Substitutions in a minibinder against a plant U-box domain-containing protein

Target, a U-box domain-containing protein from Mesangiospermae, possibly a single domain: MEAGIVTALLEILNNKKLGMVDEALSIFLLLASHPSCRSEVGTTSFVEIIVQIIKEGTPKNKECALSVLLELGLNNNSLMVHALGFGLHEHLSDIAKTGTSRAQRKANSLIQLSRKCS

Starting binder, 91 residues: SVAKILRIFNRYMRKLLKLKQAGLLGDIDKVMIVVKKDLNDLIKNEHDPMAKQLLKISLIIHEDVAKILKVPPFPDDVIQFFDEQAALDNN

Co-folded model of the target and the binder:
Amino acid sequence: MEAGIVTALLEILNNKKLGMVDEALSIFLLLASHPSCRSEVGTTSFVEIIVQIIKEGTPKNKECALSVLLELGLNNNSLMVHALGFGLHEHLSDIAKTGTSRAQRKANSLIQLSRKCS
Amino acid sequence: SVAKILRIFNRYMRKLLKLKQAGLLGDIDKVMIVVKKDLNDLIKNEHDPMAKQLLKISLIIHEDVAKILKVPPFPDDVIQFFDEQAALDNN
Repeated sequence: MEAGIVTALLEILNNKKLGMVDEALSIFLLLASHPSCRSEVGTTSFVEIIVQIIKEGTPKNKECALSVLLELGLNNNSLMVHALGFGLHEHLSDIAKTGTSRAQRKANSLIQLSRKCS
Repeated sequence: SVAKILRIFNRYMRKLLKLKQAGLLGDIDKVMIVVKKDLNDLIKNEHDPMAKQLLKISLIIHEDVAKILKVPPFPDDVIQFFDEQAALDNN
């Protein structure tokens, strides 16, 4: 996998003036679903960005970010440990109570996944 | 404008995803010929540095996504987002 696409997508996420955050997250979800791309996406710096979006993003941004994190975390305990280190659990708890129906389901799945990680 | 660039991005991305969903992988390459030409023409004619940068980013994303889509499968959430954007653009 060429690293150019990950860098390009991160530039979108880091520069809110470009206005393509939901589009970028949807493409990150595509990348996260492919084993050949997954290791390039799941860096510590990316996980920090995703947790920040889960905390402060629009409802649609949060849904997409939860989906990305869930795809990456299913096969990567180290990534889940890093996400927990950025304060993920309290944000998941809030979303599980007050999010959209889809966001609540994804947050609950991540909570269950985080219990398997120490 | 950024809004116009987003509509173009969403339209082409949805088309690629629909071709994958239909199993028409050879048609992905054909569509990419058009996508590359259109995006390169837009880049050439764009004078705003931010918009030009966004168009260059869009080209990189489409090229790499086209390669990825030849490998199975992708989450339904991906195409659902682009379907929703298409519905909004028609209103």

The site was a largely helical surface with a hydrophobic middle and charged edges. Binder helix 1 lay against target G19, M20, E23 and I27. Helix 3 ran from target L18 and E11 past I5 and I27 to L30 and H34, and the following loop met target L30 and S33. Helix 4 covered the target from D22 to L30, with binder D77 and E84 forming salt bridges to target K106 and K60, respectively.

All structures and outcomes described here were computed rather than measured. Each design added one substitution to the current lead, which was initially the starting binder.

I57N replaced a helix 3 isoleucine that rested against target A8, E11 and I12. It appeared detrimental to predicted binding. The variant could not be placed reliably on the target, but a polar amide was probably a poor partner for the nonpolar surface of A8 and I12.

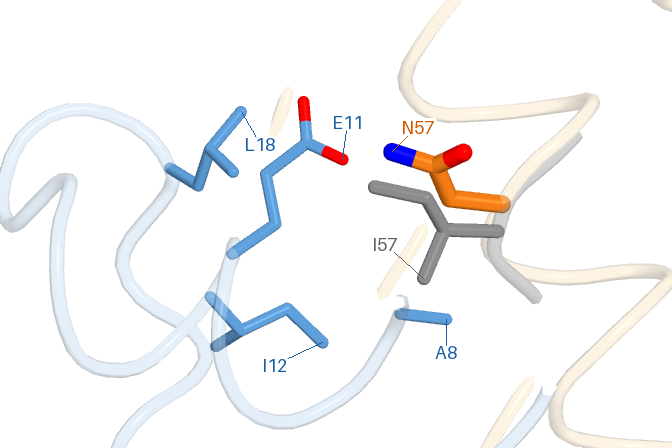
I57N overlaid on the earlier pose, with the old side chain in gray, the new one in orange and target A8, E11, I12 and L18 in blue. Here and below, any dashes link polar atoms that lie close in one sampled model; the text counts only contacts that most of the models share.

L69F changed a helix 3 leucine in contact with target L30. With this substitution, the complex was expected to be less stable. The new contacts were uncertain. Since both residues are hydrophobic, the size or flat shape of the ring was the likelier problem.

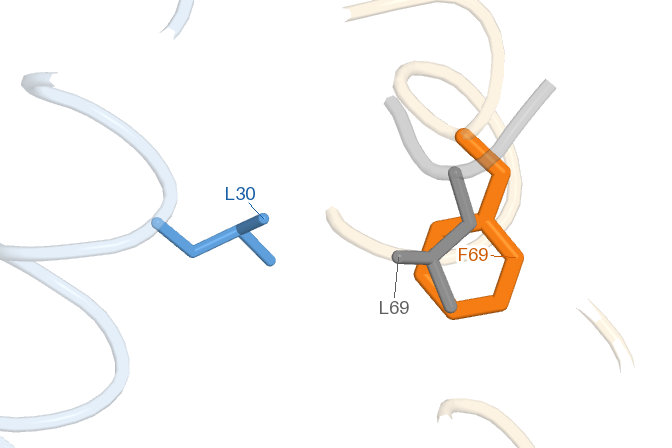
L69F overlaid on the earlier pose, beside target L30.

I61M altered the middle of helix 3, where isoleucine sat among target I5, L9 and I27. Weaker binding was computed. No dependable pose emerged, although the result suggested that this hydrophobic patch suited a compact, branched side chain better than flexible methionine.

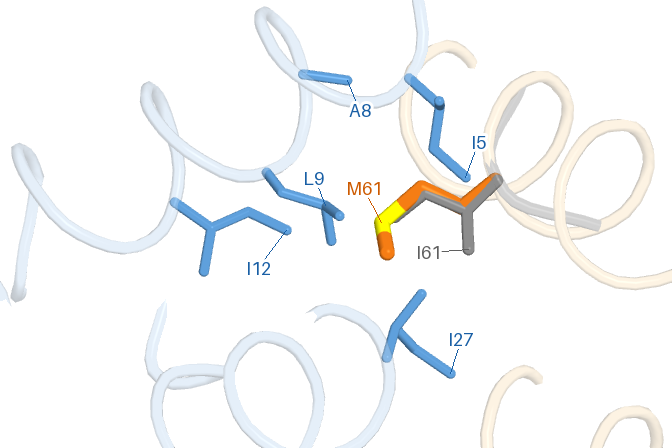
I61M overlaid on the earlier pose, among target I5, A8, L9, I12 and I27.

D64F exchanged a helix 3 aspartate lying against target I5 for an aromatic residue. Set against the current lead, the variant was inferior in predicted binding. Its placement was unresolved. The position may have been partly exposed to water, which would favor a polar group despite the hydrophobic neighbor.

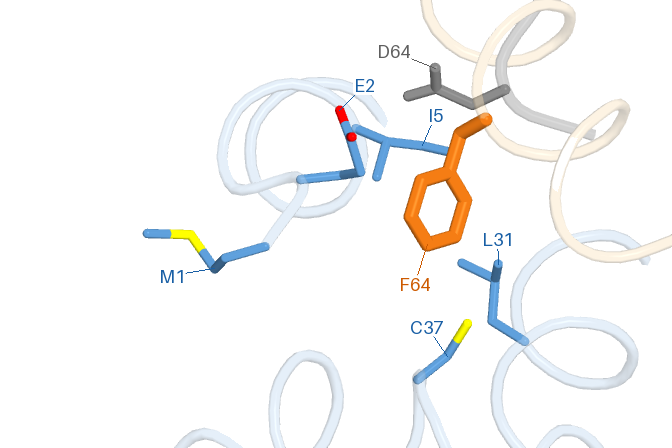
D64F with target M1, E2, I5, L31 and C37.

I68Y replaced a helix 3 isoleucine that touched target L30, L31, H34 and C37. The substitution appeared harmful to modelled binding. Contacts could not be assigned with confidence, but a space bordered by these residues may have been too small for tyrosine.

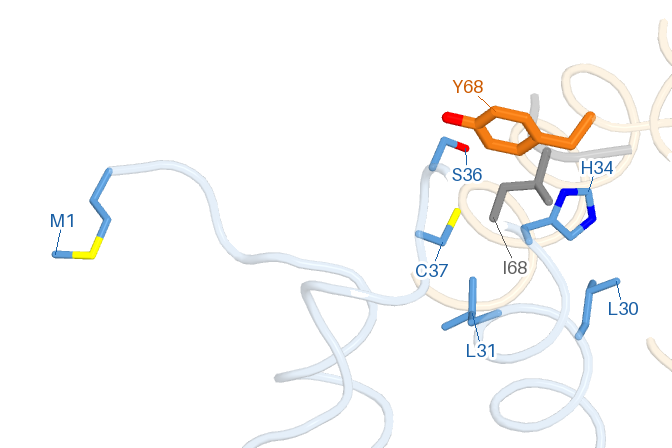
I68Y with target L30, L31, H34 and C37.

L6F changed a helix 1 leucine that lay on target G19 and M20. Once the binder acquired it, the complex was predicted to be less stable. The bound arrangement was uncertain; possibly a rigid ring could not adapt to the surface where the target loop entered a helix.

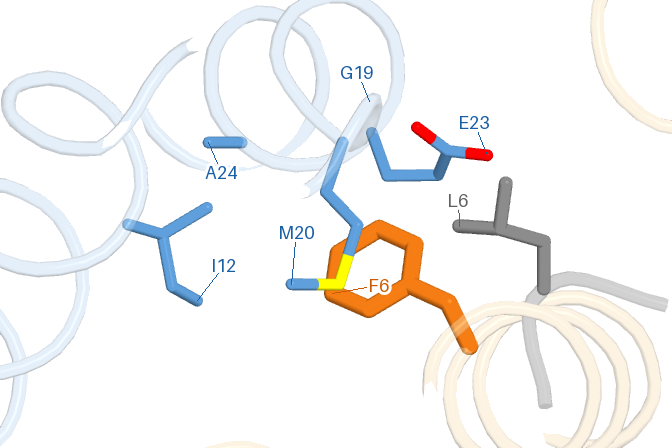
L6F with target I12, G19, M20, E23 and A24.

S58V altered a helix 3 serine that only grazed target M20. The calculation gave weaker binding. No reliable pose was obtained, and the marginal original contact did not explain the loss.

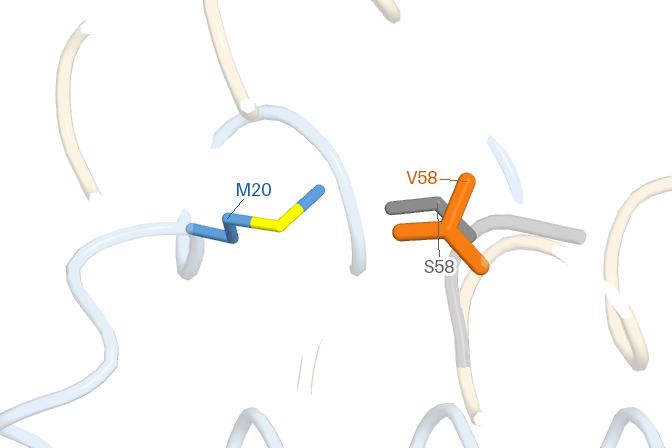
S58V overlaid on the earlier pose, near target M20.

F81R replaced a helix 4 phenylalanine that lay across target D22, E23, S26 and K60. Its predicted binding was about level with that of the current lead, and it was not retained. The arginine hydrogen-bonded to the backbone of target D22 and K60, as well as to S26 and N61, and rested against S26 and C64. These polar interactions plausibly offset the lost aromatic packing.

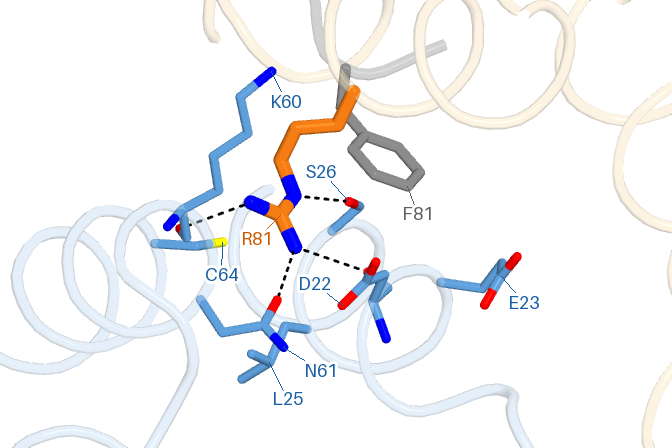
F81R with target D22, E23, S26, K60, N61 and C64.

L6R put a positive charge in place of the helix 1 leucine on target G19 and M20. It appeared beneficial to predicted binding and was carried forward. The arginine kept contact with target M20, lay along E23 and formed a salt bridge with it, while binder E84 lost its bridge to target K60. Arginine probably suited this boundary because its flexible stem could cover methionine while its tip paired with glutamate.

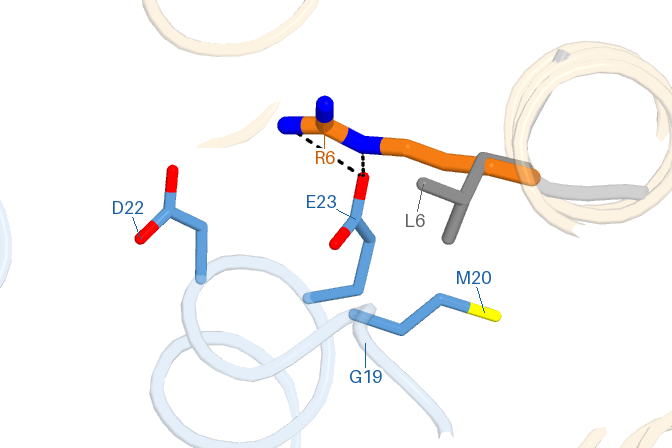
L6R with target G19, M20, D22 and E23.

F82A removed a helix 4 ring that contacted target I27. The resulting complex was expected to be less stable than that of the current lead, which now carried L6R. Alanine made no persistent contact with the target, presumably because a methyl group could not reach the hydrophobic surface that the ring had covered.

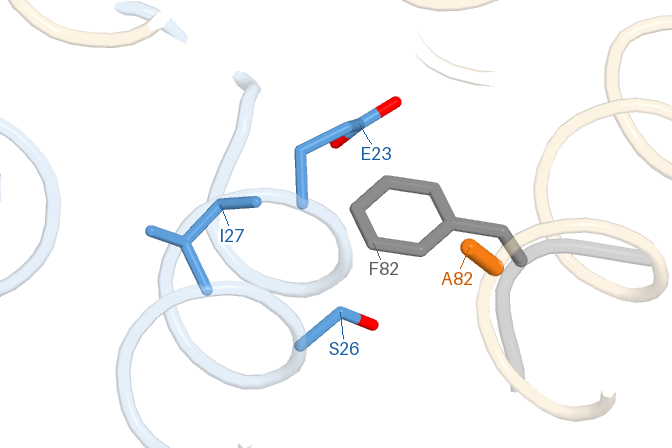
F82A with target E23, S26 and I27.

D64I replaced the helix 3 aspartate that touched target I5 and, in the current lead, sat close to the similarly charged target E2. Much weaker binding was computed, with no trustworthy pose. Relieving a possible charge repulsion was evidently not enough. Together with D64F, this suggested that bulky nonpolar residues were unsuitable here, although the contacts did not show why.

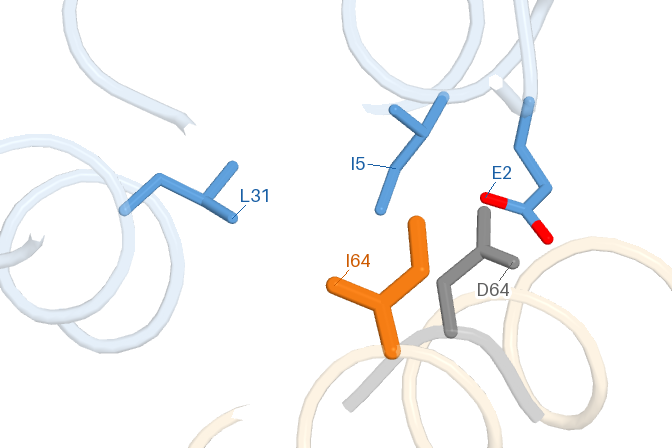
D64I with target E2, I5 and L31.

I61D introduced a carboxylate where the helix 3 isoleucine met target I5, L9 and I27. Compared with the current lead, the variant was far inferior in predicted binding. Its contacts were unresolved, but burying an unpaired charge among hydrocarbon side chains would be costly. Along with I61M, it pointed to a need for both hydrophobicity and a particular shape.

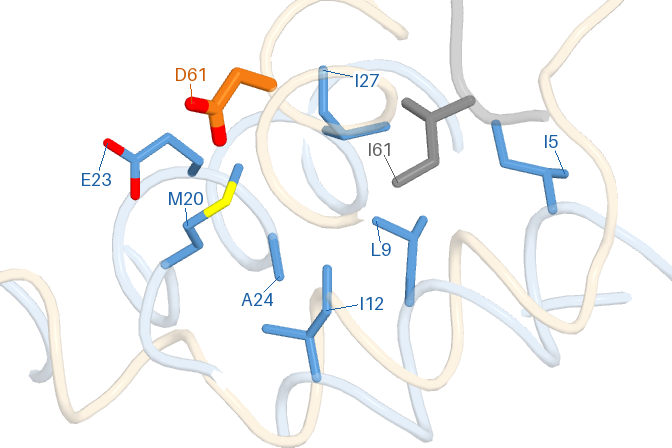
I61D overlaid on the earlier pose, among target I5, L9, I12 and I27.

P73R changed a proline in the loop between helices 3 and 4, whose backbone hydrogen-bonded to target H34. It appeared inconsequential for modelled binding and was not kept. The arginine found no lasting partner on the target. Elsewhere, binder E84 regained its salt bridge to target K60 and binder I68 lost contact with target L30, so gains and losses may have cancelled.

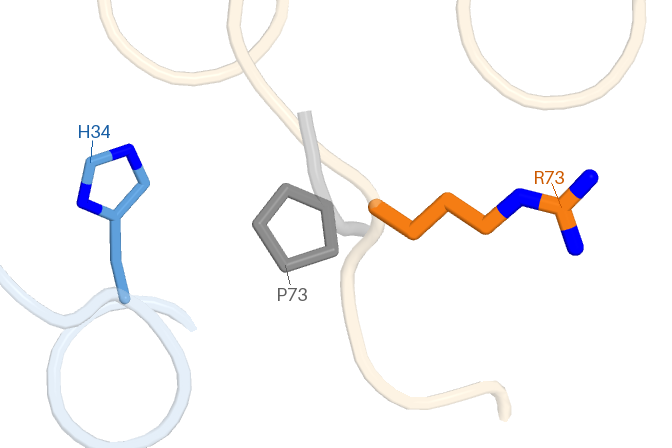
P73R beside target H34.

F81W enlarged the helix 4 phenylalanine, which in the current lead only brushed target S26. With tryptophan, the complex was predicted to be about as stable as before, so phenylalanine stayed. The new ring leaned on target K60. Taken with F81R, this suggested a position tolerant of large side chains of differing chemistry.

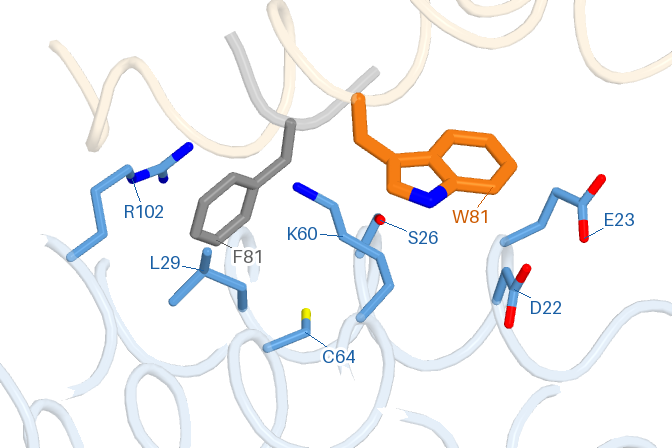
F81W with target D22, E23, S26, L29 and K60.

V2F replaced a helix 1 valine that made only glancing contact with target K17, L18 and G19. Tighter binding was computed, and V2F joined L6R in the current lead. The ring settled against target L18, probably reaching hydrophobic surface that valine was too short to cover. Binder I61 and V78 also gained contacts with target A8 and S26, respectively, while binder V65 lost its contact with target I27.

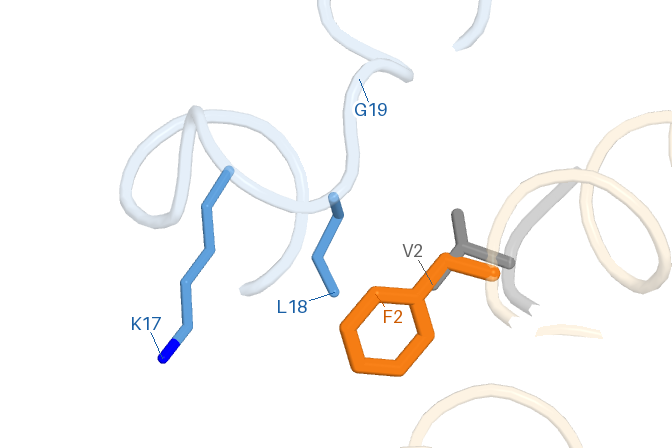
V2F with target K17, L18 and G19.

P72G altered a loop proline that lightly touched target H34. Against the current lead, the variant was far superior in predicted binding, and the substitution was kept. Glycine likewise made little contact with H34, so direct interactions did not explain the gain. Binder F74 came to rest on target L30, whereas binder I61 and P73 lost contact with target I27 and S33, respectively, and the backbone of binder V71 lost a hydrogen bond to target H34. Greater backbone freedom may have let the loop seat more favorably.

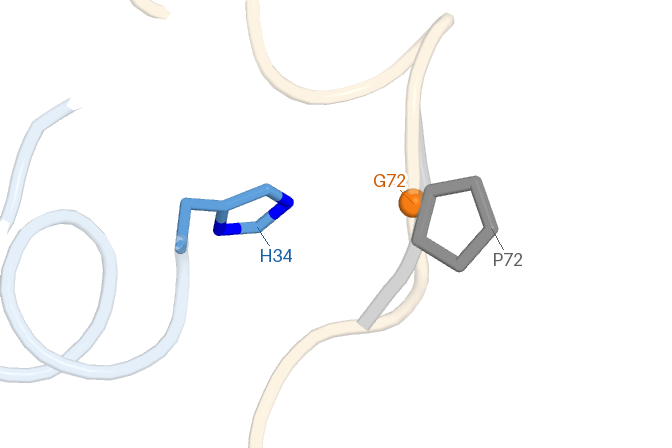
P72G beside target H34.

F74M replaced the loop phenylalanine lying on target L30. It appeared to make little difference to predicted binding and was not adopted. Methionine preserved the L30 contact, suggesting that either hydrophobic side chain could serve. Binder F9 shifted from target E23 to I27, binder I61 regained target I27, and binder P75 picked up target L30.

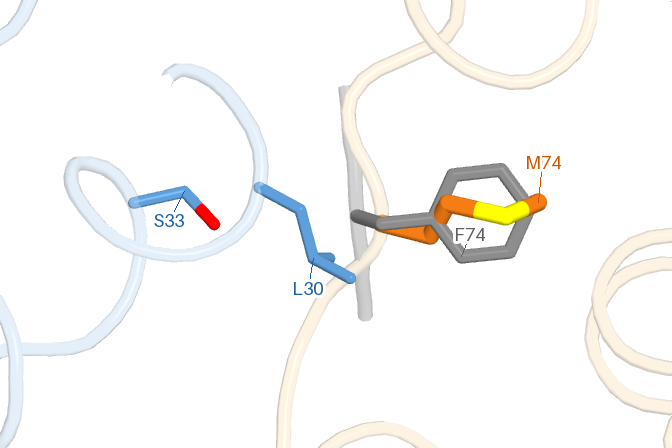
F74M with target L30 and S33.

The best design of the series combined V2F, L6R and P72G. It ranked far above the starting binder in predicted binding, and its interface was modelled with confidence.

Final binder: SFAKIRRIFNRYMRKLLKLKQAGLLGDIDKVMIVVKKDLNDLIKNEHDPMAKQLLKISLIIHEDVAKILKVGPFPDDVIQFFDEQAALDNN

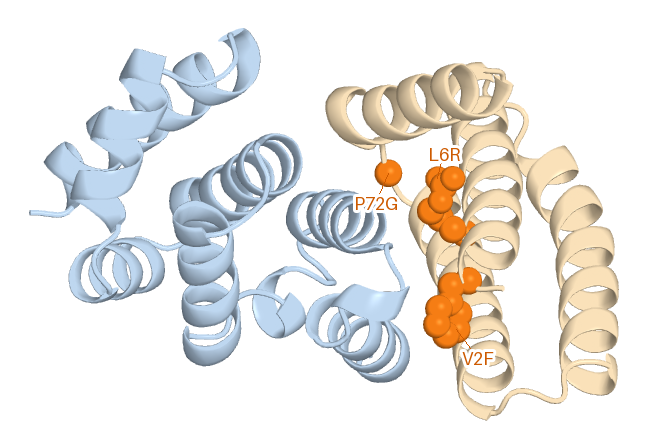
The whole final complex, with the target in pale blue, the binder in pale orange and the substitutions V2F, L6R and P72G as orange spheres.

Overall, the predictions favored a binder that covered the target's hydrophobic middle with branched aliphatic side chains from helix 3: I57 against target A8 and I12, I61 against target I5, A8 and L9, I68 against target H34 and C37, and L69 against target L30. Phenylalanine was preferred to a smaller residue at binder position 82, over target I27, and at position 2, over target L18. At binder position 6, the predictions favored arginine, which covered target M20 and paired with target E23, itself also hydrogen-bonded by binder N10. In the binder loop, glycine was strongly preferred to proline at position 72.

Binder positions 73, 74 and 81 were more permissive, accepting arginine, methionine, and arginine or tryptophan, respectively, without clear gain. The predictions disfavored asparagine at binder position 57, valine at 58, methionine and especially aspartate at 61, and the aromatic rings tried at 6, 68 and 69. They also favored keeping aspartate over a bulky hydrophobic residue at binder position 64, even with target E2 nearby.